# Fitting a two-helix minibinder to a guanylate cyclase-related protein

The site on this guanylate cyclase-related protein from Bacteroidota mixes leucines, valines and aromatic rings with charged and polar groups. A binder must cover the oily surface without stranding a charge away from water or crowding its own helices out of position. Ours has 72 residues and two helices. All structures and binding effects here are computed estimates that experiments would have to confirm.

Target sequence: MKGLVFTEFLNQVEEQFGLETLDKVLYSSNLNLKSGGVYTAVGTYPHSELIGLVQELSKEAKIPVPELLKSFGKYLFTVFEKNYGSLFLSIRTSLDLLEKVESYIHVEVQKLYPDAELPTLEKSRISENCLLMVYKSNRRLADFAEGLILGCAEYFGERLSIIKEDLSNGEGREVKFTISKI

Starting binder: QEMTPEEREERRERRMRRKRNRPTILKEFDKWLEKLLEELIEENKKNGGKRSIEELKSEVAAAALINAFEDI

Predicted complex (target, then binder):
């Protein structure tokens, strides 16, 4: 996970909850941050540090972890749009952007596993108004991914229906998103 | 429970460093995206140059969203 994600998370916590709350989270005796709470932009850090920070914030703010992850995902999309939005200029809809994301994942997985039979892009885009996305990872960041999708909808001024199905018996390792333009 | 003067100063220094570094981090990530775009442009040339610059930029946008929290 890139250091940018952590610096933006810490910035959001300070802005929304104040410095006292941020310090309680950062310096909690329940955490062992490999970074020491200091990050570089393109440095890679364990995703477990983000989860640990969110768990401590959940305790301090009395807000459930899923809600905090979703809120952070929405926030992080606004950071990307504000700072890197020139990359989006040719994209007209949320589903078009999200389809590009799915296409990028598919290509990168094929580079790593060239002999694998992978779904085609057409199977992911069901219709003009419906996209199917599968989050599959041991990182269990489906609520964060949902937040990014909602931030994307806000950017394009669209309403999306998101149906989330955990295909891993509540483990959060494989989550199907059915995303429909309303 | 009580924080020593040394601990208080270290936390203050870390906070100041974090705030100072945030604008630089946003710029360094932009440079990383520019490098990725250059790589896609070169790959496109090798494949006959059939993709537009706008299409390659949209792919970088997708990559930015994924590589923020996945190491692909």
């Amino acid at each position: 996970m890139k250091g940018l994600v952590f610096t933006e998370f810490l910035n959001q916590v300070e802005e929304q909850f104040g410095l006292e709350t941020l310090d309680k989270v950062l310096y909690s005796s329940n955490l062992n941050l490999k970074s020491g709470g200091v990050y570089t932009a393109v440095g890679t850090y364990p995703h477990s540090e983000l989860i640990g920070l969110v768990q401590e914030l959940s305790k301090e703010a009395k807000i459930p972890v899923p809600e905090l992850l979703k809120s952070f995902g929405k926030y992080l999309f606004t950071v990307f749009e504000k700072n890197y939005g020139s990359l989006f200029l040719s994209i007209r809809t949320s589903l078009d952007l999200l389809e590009k994301v799915e296409s990028y994942i598919h290509v990168e997985v094929q580079k790593l596993y060239p002999d694998a039979e992978l779904p085609t892009l057409e199977k992911s885009r069901i219709s003009e108004n419906c996209l199917l996305m599968v989050y599959k990872s041991n990182r269990r960041l489906a609520d964060f991914a949902e937040g990014l999708i909602l931030g994307c909808a806000e950017y394009f001024g669209e309403r999306l229906s998101i149906i989330k199905e955990d295909l891993s018996n509540g483990e959060g390792r494989e989550v199907k998103f059915t995303i429909s333009k309303i | 429970q009580e924080m020593t003067p040394e601990e208080r100063e270290e936390r203050r220094e870390r906070r100041m460093r974090r705030k100072r570094n945030r604008p630089t981090i946003l710029k360094e990530f932009d440079k990383w995206l520019e490098k990725l775009l250059e790589e896609l442009i070169e790959e496109n040339k090798k494949n006959g140059g059939k993709r537009s610059i706008e299409e390659l930029k949209s792919e970088v946008a997708a990559a930015a969203l994924i590589n923020a929290f996945e190491d692909i």

Each candidate is built on, and compared with, the best binder so far, called the working design. Residues belong to the binder unless marked as the target's.

## 1. Arg14→Gln and Glu70→His

This pair is expected to reduce affinity sharply. In helix 1, Gln14 stays against target Tyr27 and Val38, but its hydrogen bond moves from the backbone of target Gly36 to Tyr27. In helix 2, His70 reaches target Leu118 and Pro119 while giving up a salt bridge to target Arg139. Either lost interaction could matter, and the starting binder remains the working design.

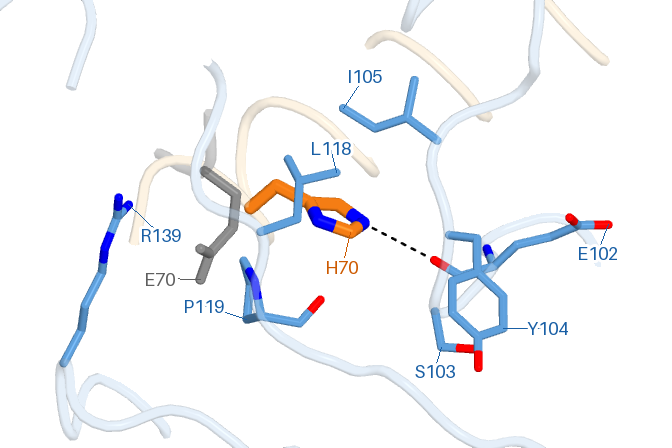
Glu70→His near target Leu118, Pro119 and Arg139, with the old side chain gray, the new one orange and target residues blue. The close-ups each come from a single predicted structure, whose polar contacts are dashed; the text goes by what most predictions agree on, which may be fewer bonds.

## 2. Ser58→Leu and Asp71→Leu

The two leucines are expected to hurt badly. Leu58 meets target Ile91 just as serine does, so its bulk gains no new partner. Leu71 lies against target Lys2 and Val5, but cannot reproduce aspartate's salt bridge to target Arg139 or its hydrogen bond to the backbone of target Met1. Nonpolar contact may be poor compensation for those polar links.

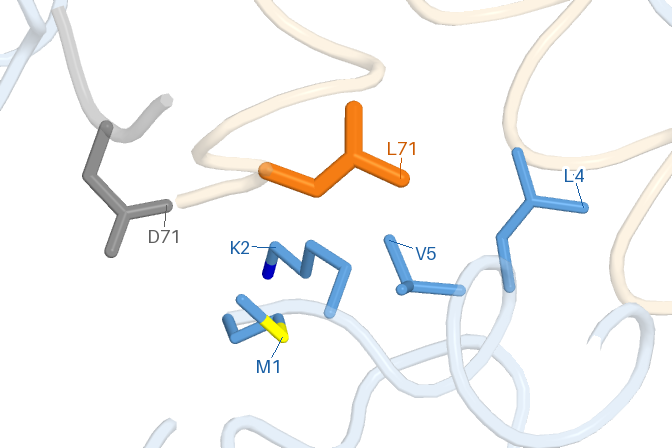
Asp71→Leu beside target Met1, Lys2 and Val5, with the old binder laid onto the new pose.

## 3. Arg15→His, Ser58→Ala and Asn67→Phe

Together these are expected to enhance affinity, and they enter the working design. His15 keeps target Leu19 as a neighbor, adds Leu22 and hydrogen-bonds to target Asp23. Ala58 touches target Ile91 and Lys100, and its backbone bonds to that of target Leu87. Phe67 trades a hydrogen bond with target Tyr104 for contact with target Val101, Ile105, His106 and Pro119. A closer approach and more buried nonpolar surface are plausible causes, though the three contributions cannot be separated.

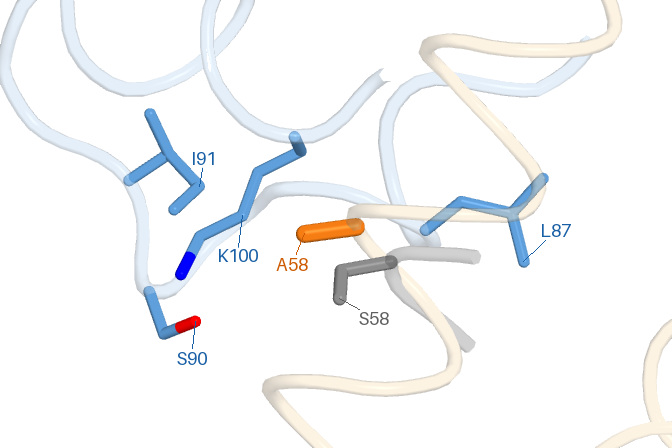
Ser58→Ala among target Leu87, Ser90, Ile91 and Lys100.

## 4. Ile66→Ala and Ile72→Ala

Trimming both isoleucines is expected to help, and both alanines are carried forward. Ile66 rests on target Val101 and Leu121, whereas Ala66 only grazes the surface. At the C-terminus, the loosely placed Ile72 gives way to an alanine that contacts target Phe144 and makes a backbone hydrogen bond to target Tyr135. The binder shifts, suggesting that less bulk lets helix 2 settle differently.

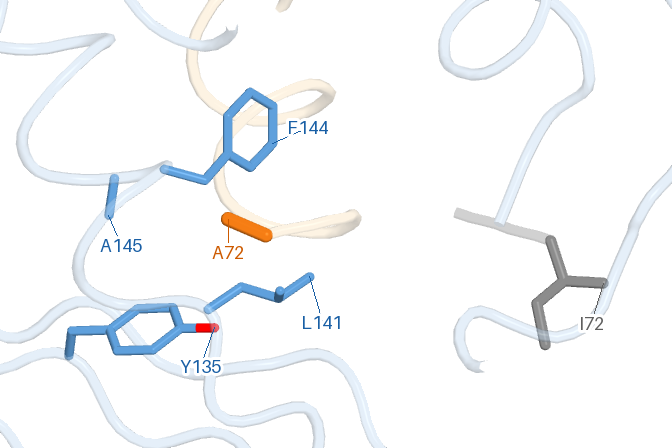
Ile72→Ala near target Tyr135 and Phe144, with the old binder laid onto the new pose.

## 5. Leu36→Lys and Ala72→His

Affinity is expected to fall with this candidate. Lys36 replaces leucine's nonpolar contact with target Tyr104 by a hydrogen bond. His72 finds no stable partner, losing alanine's hold on target Tyr135 and Phe144. The terminal position may have little room for a ring.

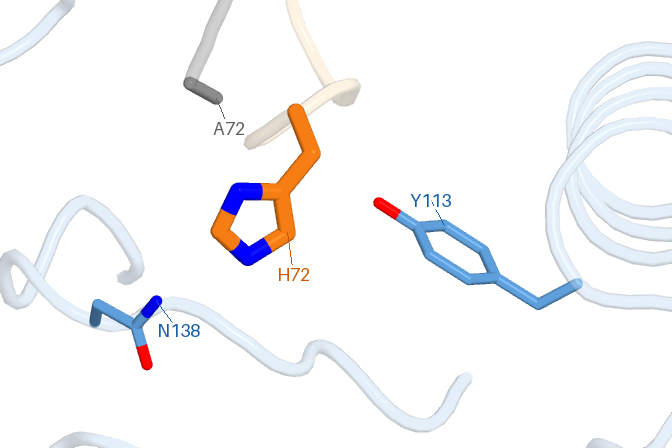
Ala72→His with target Tyr113 and Asn138, the old binder laid onto the new pose.

## 6. Arg11→Glu and Ala58→Phe

A large loss of affinity is expected here. Arg11 lies against target Tyr27, whereas Glu11 puts a negative charge beside target Asp23, where repulsion is likely. Phe58 adds target Leu97 to alanine's contacts. Both large residues tried at 58 accompany steep losses, hinting at a tight space, although neither comes alone.

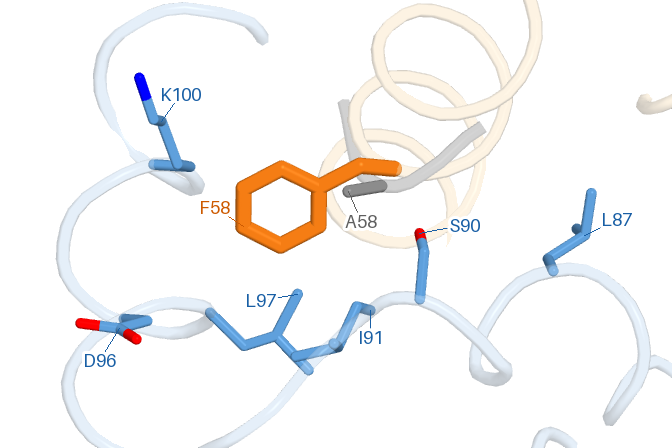
Ala58→Phe beside target Ile91, Leu97 and Lys100.

## 7. His15→Trp and Ala68→Met

These substitutions are expected to hurt considerably. Trp15 retains target Leu19 and adds a hydrogen bond to target Glu14. Met68 extends beyond target Phe80 and Leu148 to Leu76. Elsewhere, however, Phe29 loses target Phe80 and Glu54 loses target Ser90. The added bulk may displace contacts worth more than those it creates.

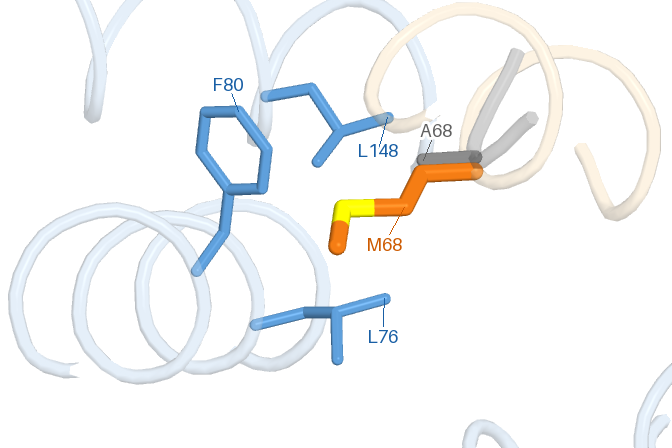
Ala68→Met against target Leu76, Phe80 and Leu148.

## 8. Glu28→Val and Glu70→Phe

Affinity is expected to stay about the same, so neither is adopted. Val28 touches target Ala41 as glutamate does. Glu70, which by now bonds to target Arg139 only through its backbone, gives way to a ring against target Val101, His106, Val109, Thr120 and Leu121. Position 70 appears able to accommodate bulk, but the broader contact brings no net gain.

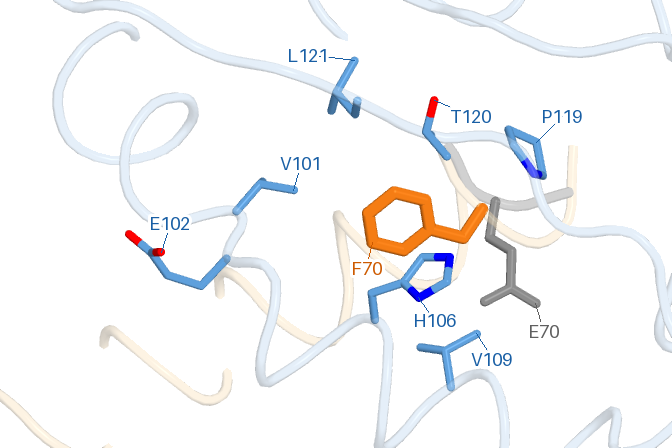
Glu70→Phe among target Val101, His106, Val109, Thr120 and Leu121.

## 9. Lys19→Asp, Leu56→Trp and Phe69→Leu

This trio is expected to reduce affinity greatly. Asp19 forfeits lysine's salt bridge to target Glu14, while the previously unengaged position 56 now reaches target Tyr104 and Glu108. Phe69 occupies a pocket of target Leu98, Leu121, Met133, Ala145, Leu148 and Ile149. Leu69 keeps only Ala145 and Leu148 of these, moving toward target Pro119, Tyr135 and Phe144 as the binder shifts. An underfilled pocket and the broken ion pair are both plausible costs.

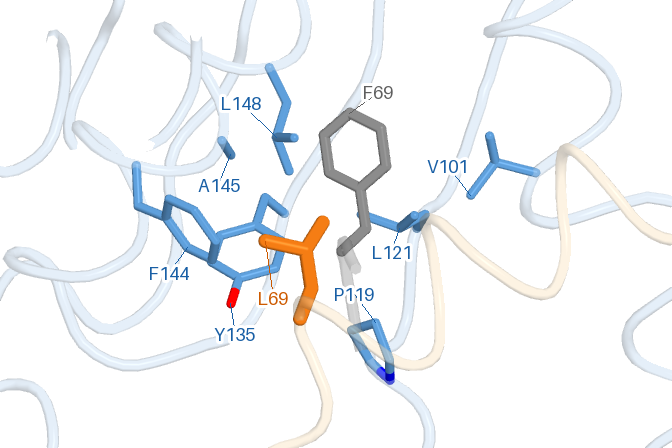
Phe69→Leu near target Tyr135, Phe144, Ala145 and Leu148.

## 10. Arg11→Tyr, Leu36→Phe and Glu54→Met

The combination is expected to hurt severely. Tyr11 keeps target Tyr27 and bonds to the backbone of target Leu19. Phe36 adds target Glu108 to its contact with Tyr104, and Met54 preserves glutamate's interactions with target Ser90. These contacts do not explain the loss, though removing a positive charge near target Asp23 is a feature shared with candidate 6.

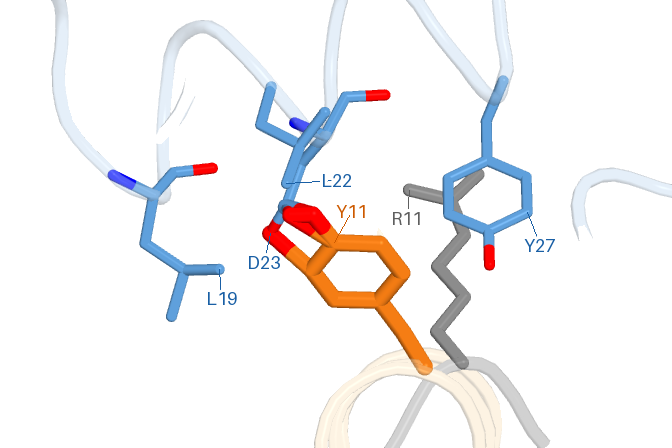
Arg11→Tyr near target Leu19, Asp23 and Tyr27.

## 11. Asn21→Tyr and Leu26→Met

Binding is expected to weaken substantially. Asn21 hydrogen-bonds to the backbone of target Tyr39, whereas Tyr21 has no lasting contact. Met26 retains the backbone bond to target Tyr84 and spreads onto target Val79 and Asn83. The loss may reflect how well a short amide suits an exposed stretch of target backbone.

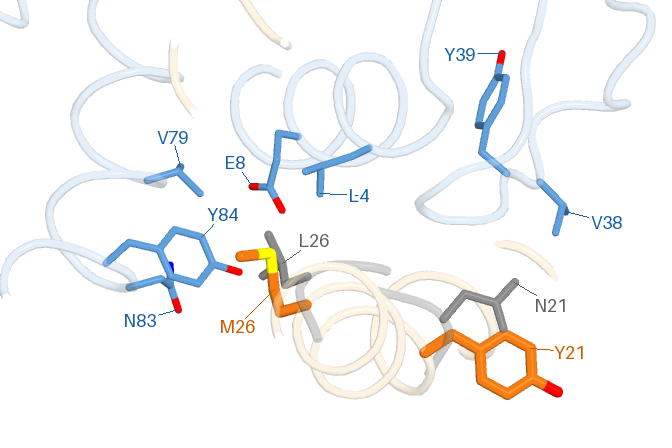
Leu26→Met and Asn21→Tyr with target Tyr39, Val79, Asn83 and Tyr84.

## 12. Phe29→Met and Asp30→Gly

This candidate is expected to reduce affinity. Phe29 sits against target Leu4, Phe80 and Tyr84; methionine picks up target Lys2 but loses Phe80. Gly30 gives up most of aspartate's contact with target Tyr84. A flexible chain probably fits between aromatic rings less well than another ring, and glycine can also loosen a helix.

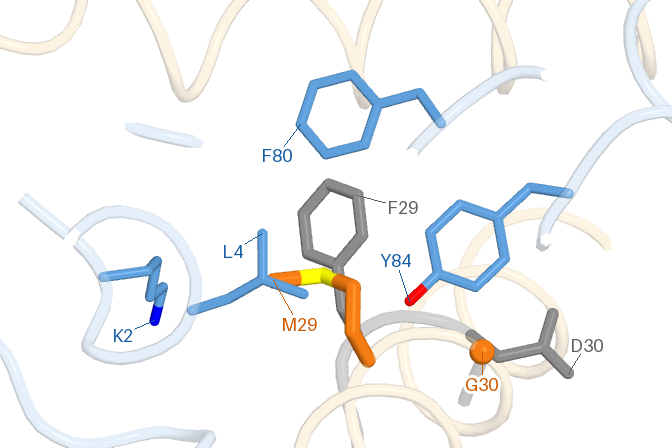
Phe29→Met and Asp30→Gly beside target Lys2, Leu4, Phe80 and Tyr84.

## 13. Glu39→Arg, Ala61→Asp and Ala72→Pro

These three are expected to hurt. Arg39 reaches target Leu112 and Tyr113, where glutamate has no steady partner. Asp61 abandons alanine's seat on target Leu87 and Phe88, and Pro72 leaves target Tyr135 and Phe144 for Thr44. Burying a carboxylate against nonpolar groups is costly, which may explain why the binder moves.

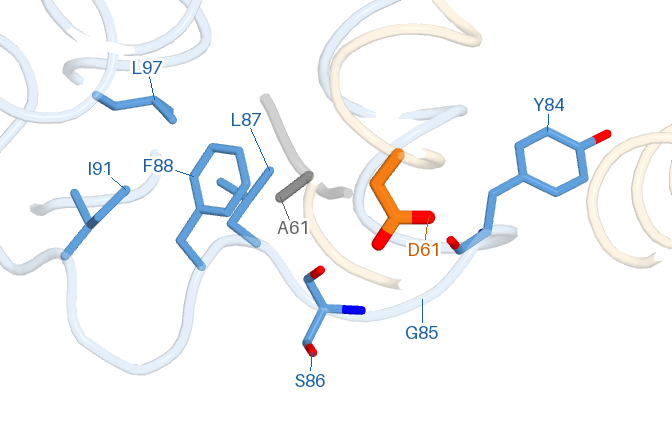
Ala61→Asp near target Tyr84, Ser86, Leu87 and Phe88.

## 14. Leu56→Lys and Ala62→Leu

Here affinity is expected to drop steeply. Neither residue at 56 holds onto the target. Leu62 adds target Tyr104 to alanine's contacts with target Lys100 and Val101, but Ala58 loses target Ile91 and Glu54 its bond to target Ser90. The larger side chain may prop helix 2 away, although an effect of position 56 on the binder's own fold is also possible.

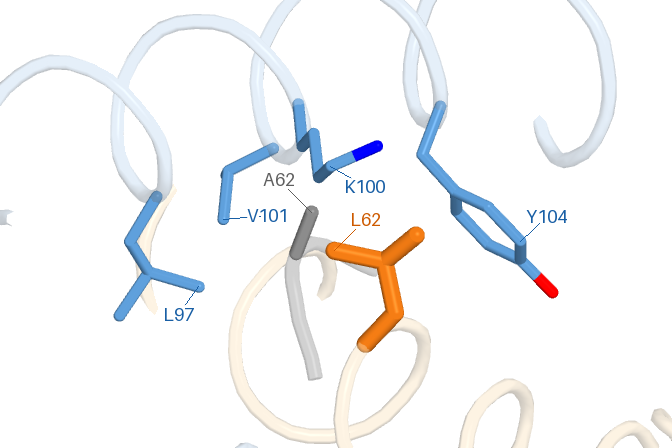
Ala62→Leu against target Lys100, Val101 and Tyr104.

## 15. Arg14→Lys, Arg18→Met and Glu39→Pro

The set is expected to hurt a great deal. Lys14 contacts target Val38 and the backbone of Gly36 but loses target Tyr27. Met18 settles on target Leu10, which arginine only brushes. Pro39 scarcely reaches target Glu108, and because proline lacks a backbone NH, it may disrupt helix 1.

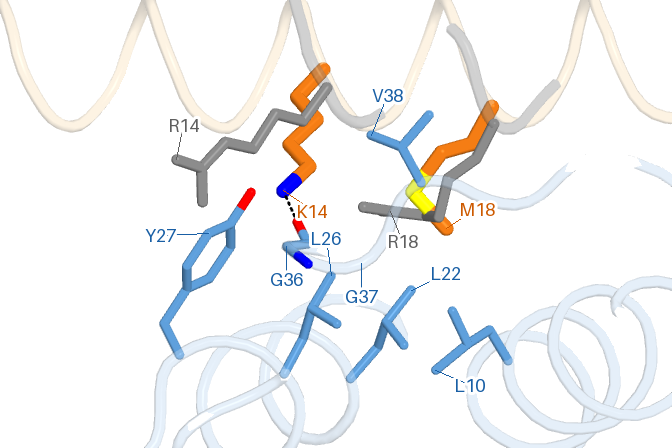
Arg18→Met and Arg14→Lys near target Leu10, Tyr27, Gly36 and Val38.

## 16. Phe29→Met, Lys57→Leu and Glu59→Arg

Much weaker binding is expected from this candidate. Met29 retains only target Tyr84, losing Leu4 and Phe80. Leu57 nearly lets go of target Leu87, which lysine rests on. Arg59 gains contact with target Tyr104, but also brings positive charge into the region of target Lys100. The thinner packing at 29 echoes candidate 12.

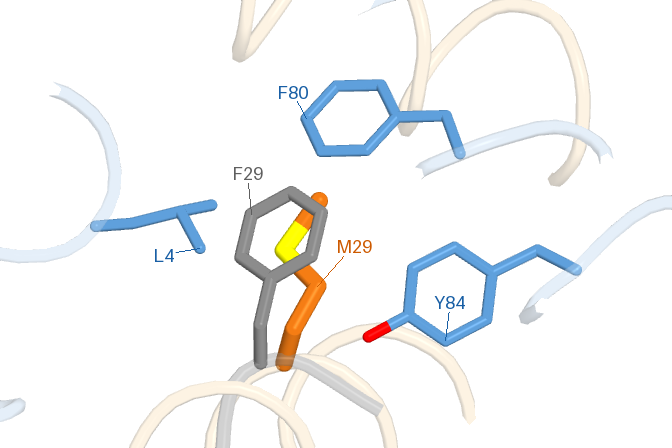
Phe29→Met with target Leu4, Phe80 and Tyr84.

## 17. Thr24→Glu and Glu70→Ala

This pair is expected to enhance affinity and joins the working design. Position 24 makes no steady target contact either way. Ala70 keeps the backbone bond to target Arg139 and adds contact with target Val109 and Leu118, while Glu59 gains a salt bridge to target Lys100. Removing a carboxylate from nonpolar surroundings may help, but phenylalanine also removes it without net gain, so alanine's fit or an indirect effect of Glu24 may matter.

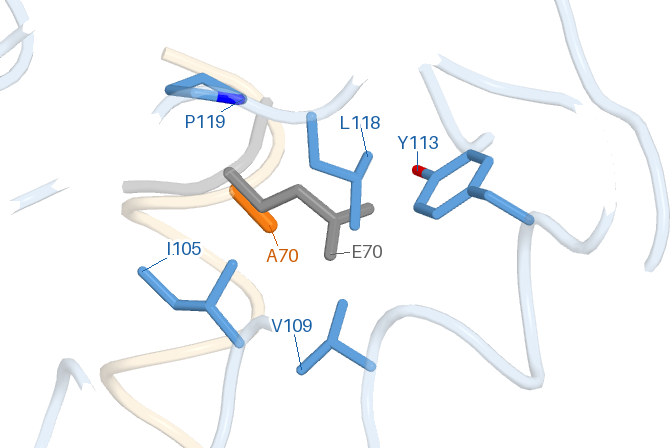
Glu70→Ala near target Ile105, Val109 and Leu118.

## 18. Asp30→Gly and Asp71→Gln

These are expected to leave affinity essentially unchanged and are not kept. Gly30 again loses most contact with target Tyr84. Gln71 preserves aspartate's contacts with target Met1 and Val5 and its hydrogen bond to target Tyr113, exchanging a bond to the backbone of target Lys2 for one from its own backbone to target Arg139. Polarity may therefore suffice at 71. The tolerance of Gly30 also points to Met29 as the likelier liability in candidate 12.

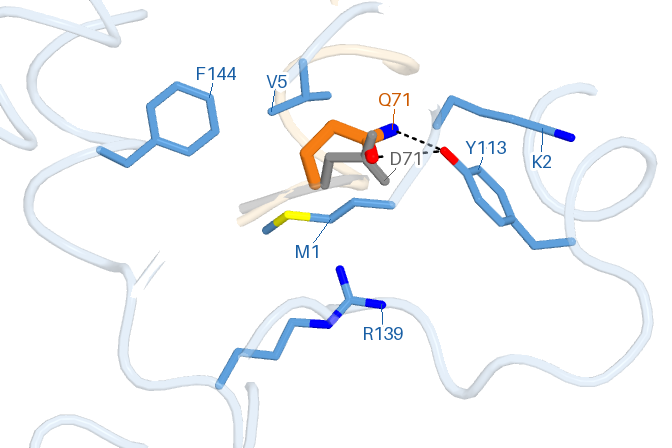
Asp71→Gln among target Met1, Lys2, Val5, Tyr113 and Arg139.

## What this target wants from a binder

The best design is candidate 17, which carries Arg15→His, Thr24→Glu, Ser58→Ala, Ile66→Ala, Asn67→Phe, Glu70→Ala and Ile72→Ala. It is expected to bind far better than the starting binder, and its interface is predicted with confidence.

Final binder: QEMTPEEREERRERHMRRKRNRPEILKEFDKWLEKLLEELIEENKKNGGKRSIEELKAEVAAAALAFAFADA

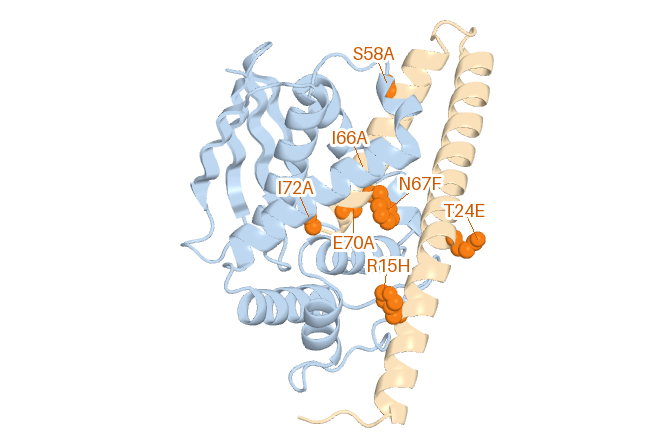
The final complex, with the target pale blue, the binder pale orange and side chains that differ from the start as orange spheres.

Because substitutions always come in groups, preferences at single positions remain inferences. The predictions favor aromatic anchors: Phe29 against target Leu4, Phe80 and Tyr84, Phe69 in the pocket around target Leu98, Leu121 and Leu148, and Phe67, which in the final model lies against target Lys2, Leu4, Phe80 and Leu112. Around these, they favor a low profile along helix 2 and the tail, with alanine at 58, 61, 62, 66, 68, 70 and 72.

They also favor keeping matched polar groups: Arg11 and Arg14 by target Tyr27, Lys19 with target Glu14, Asn21 at the backbone of target Tyr39, and a hydrogen-bonding side chain at 71. They disfavor bulk at 58, 62, 68 and 72, negative charge at 11, 19 or 61, proline within helix 1, and replacing the rings at 29 or 69 with aliphatic chains.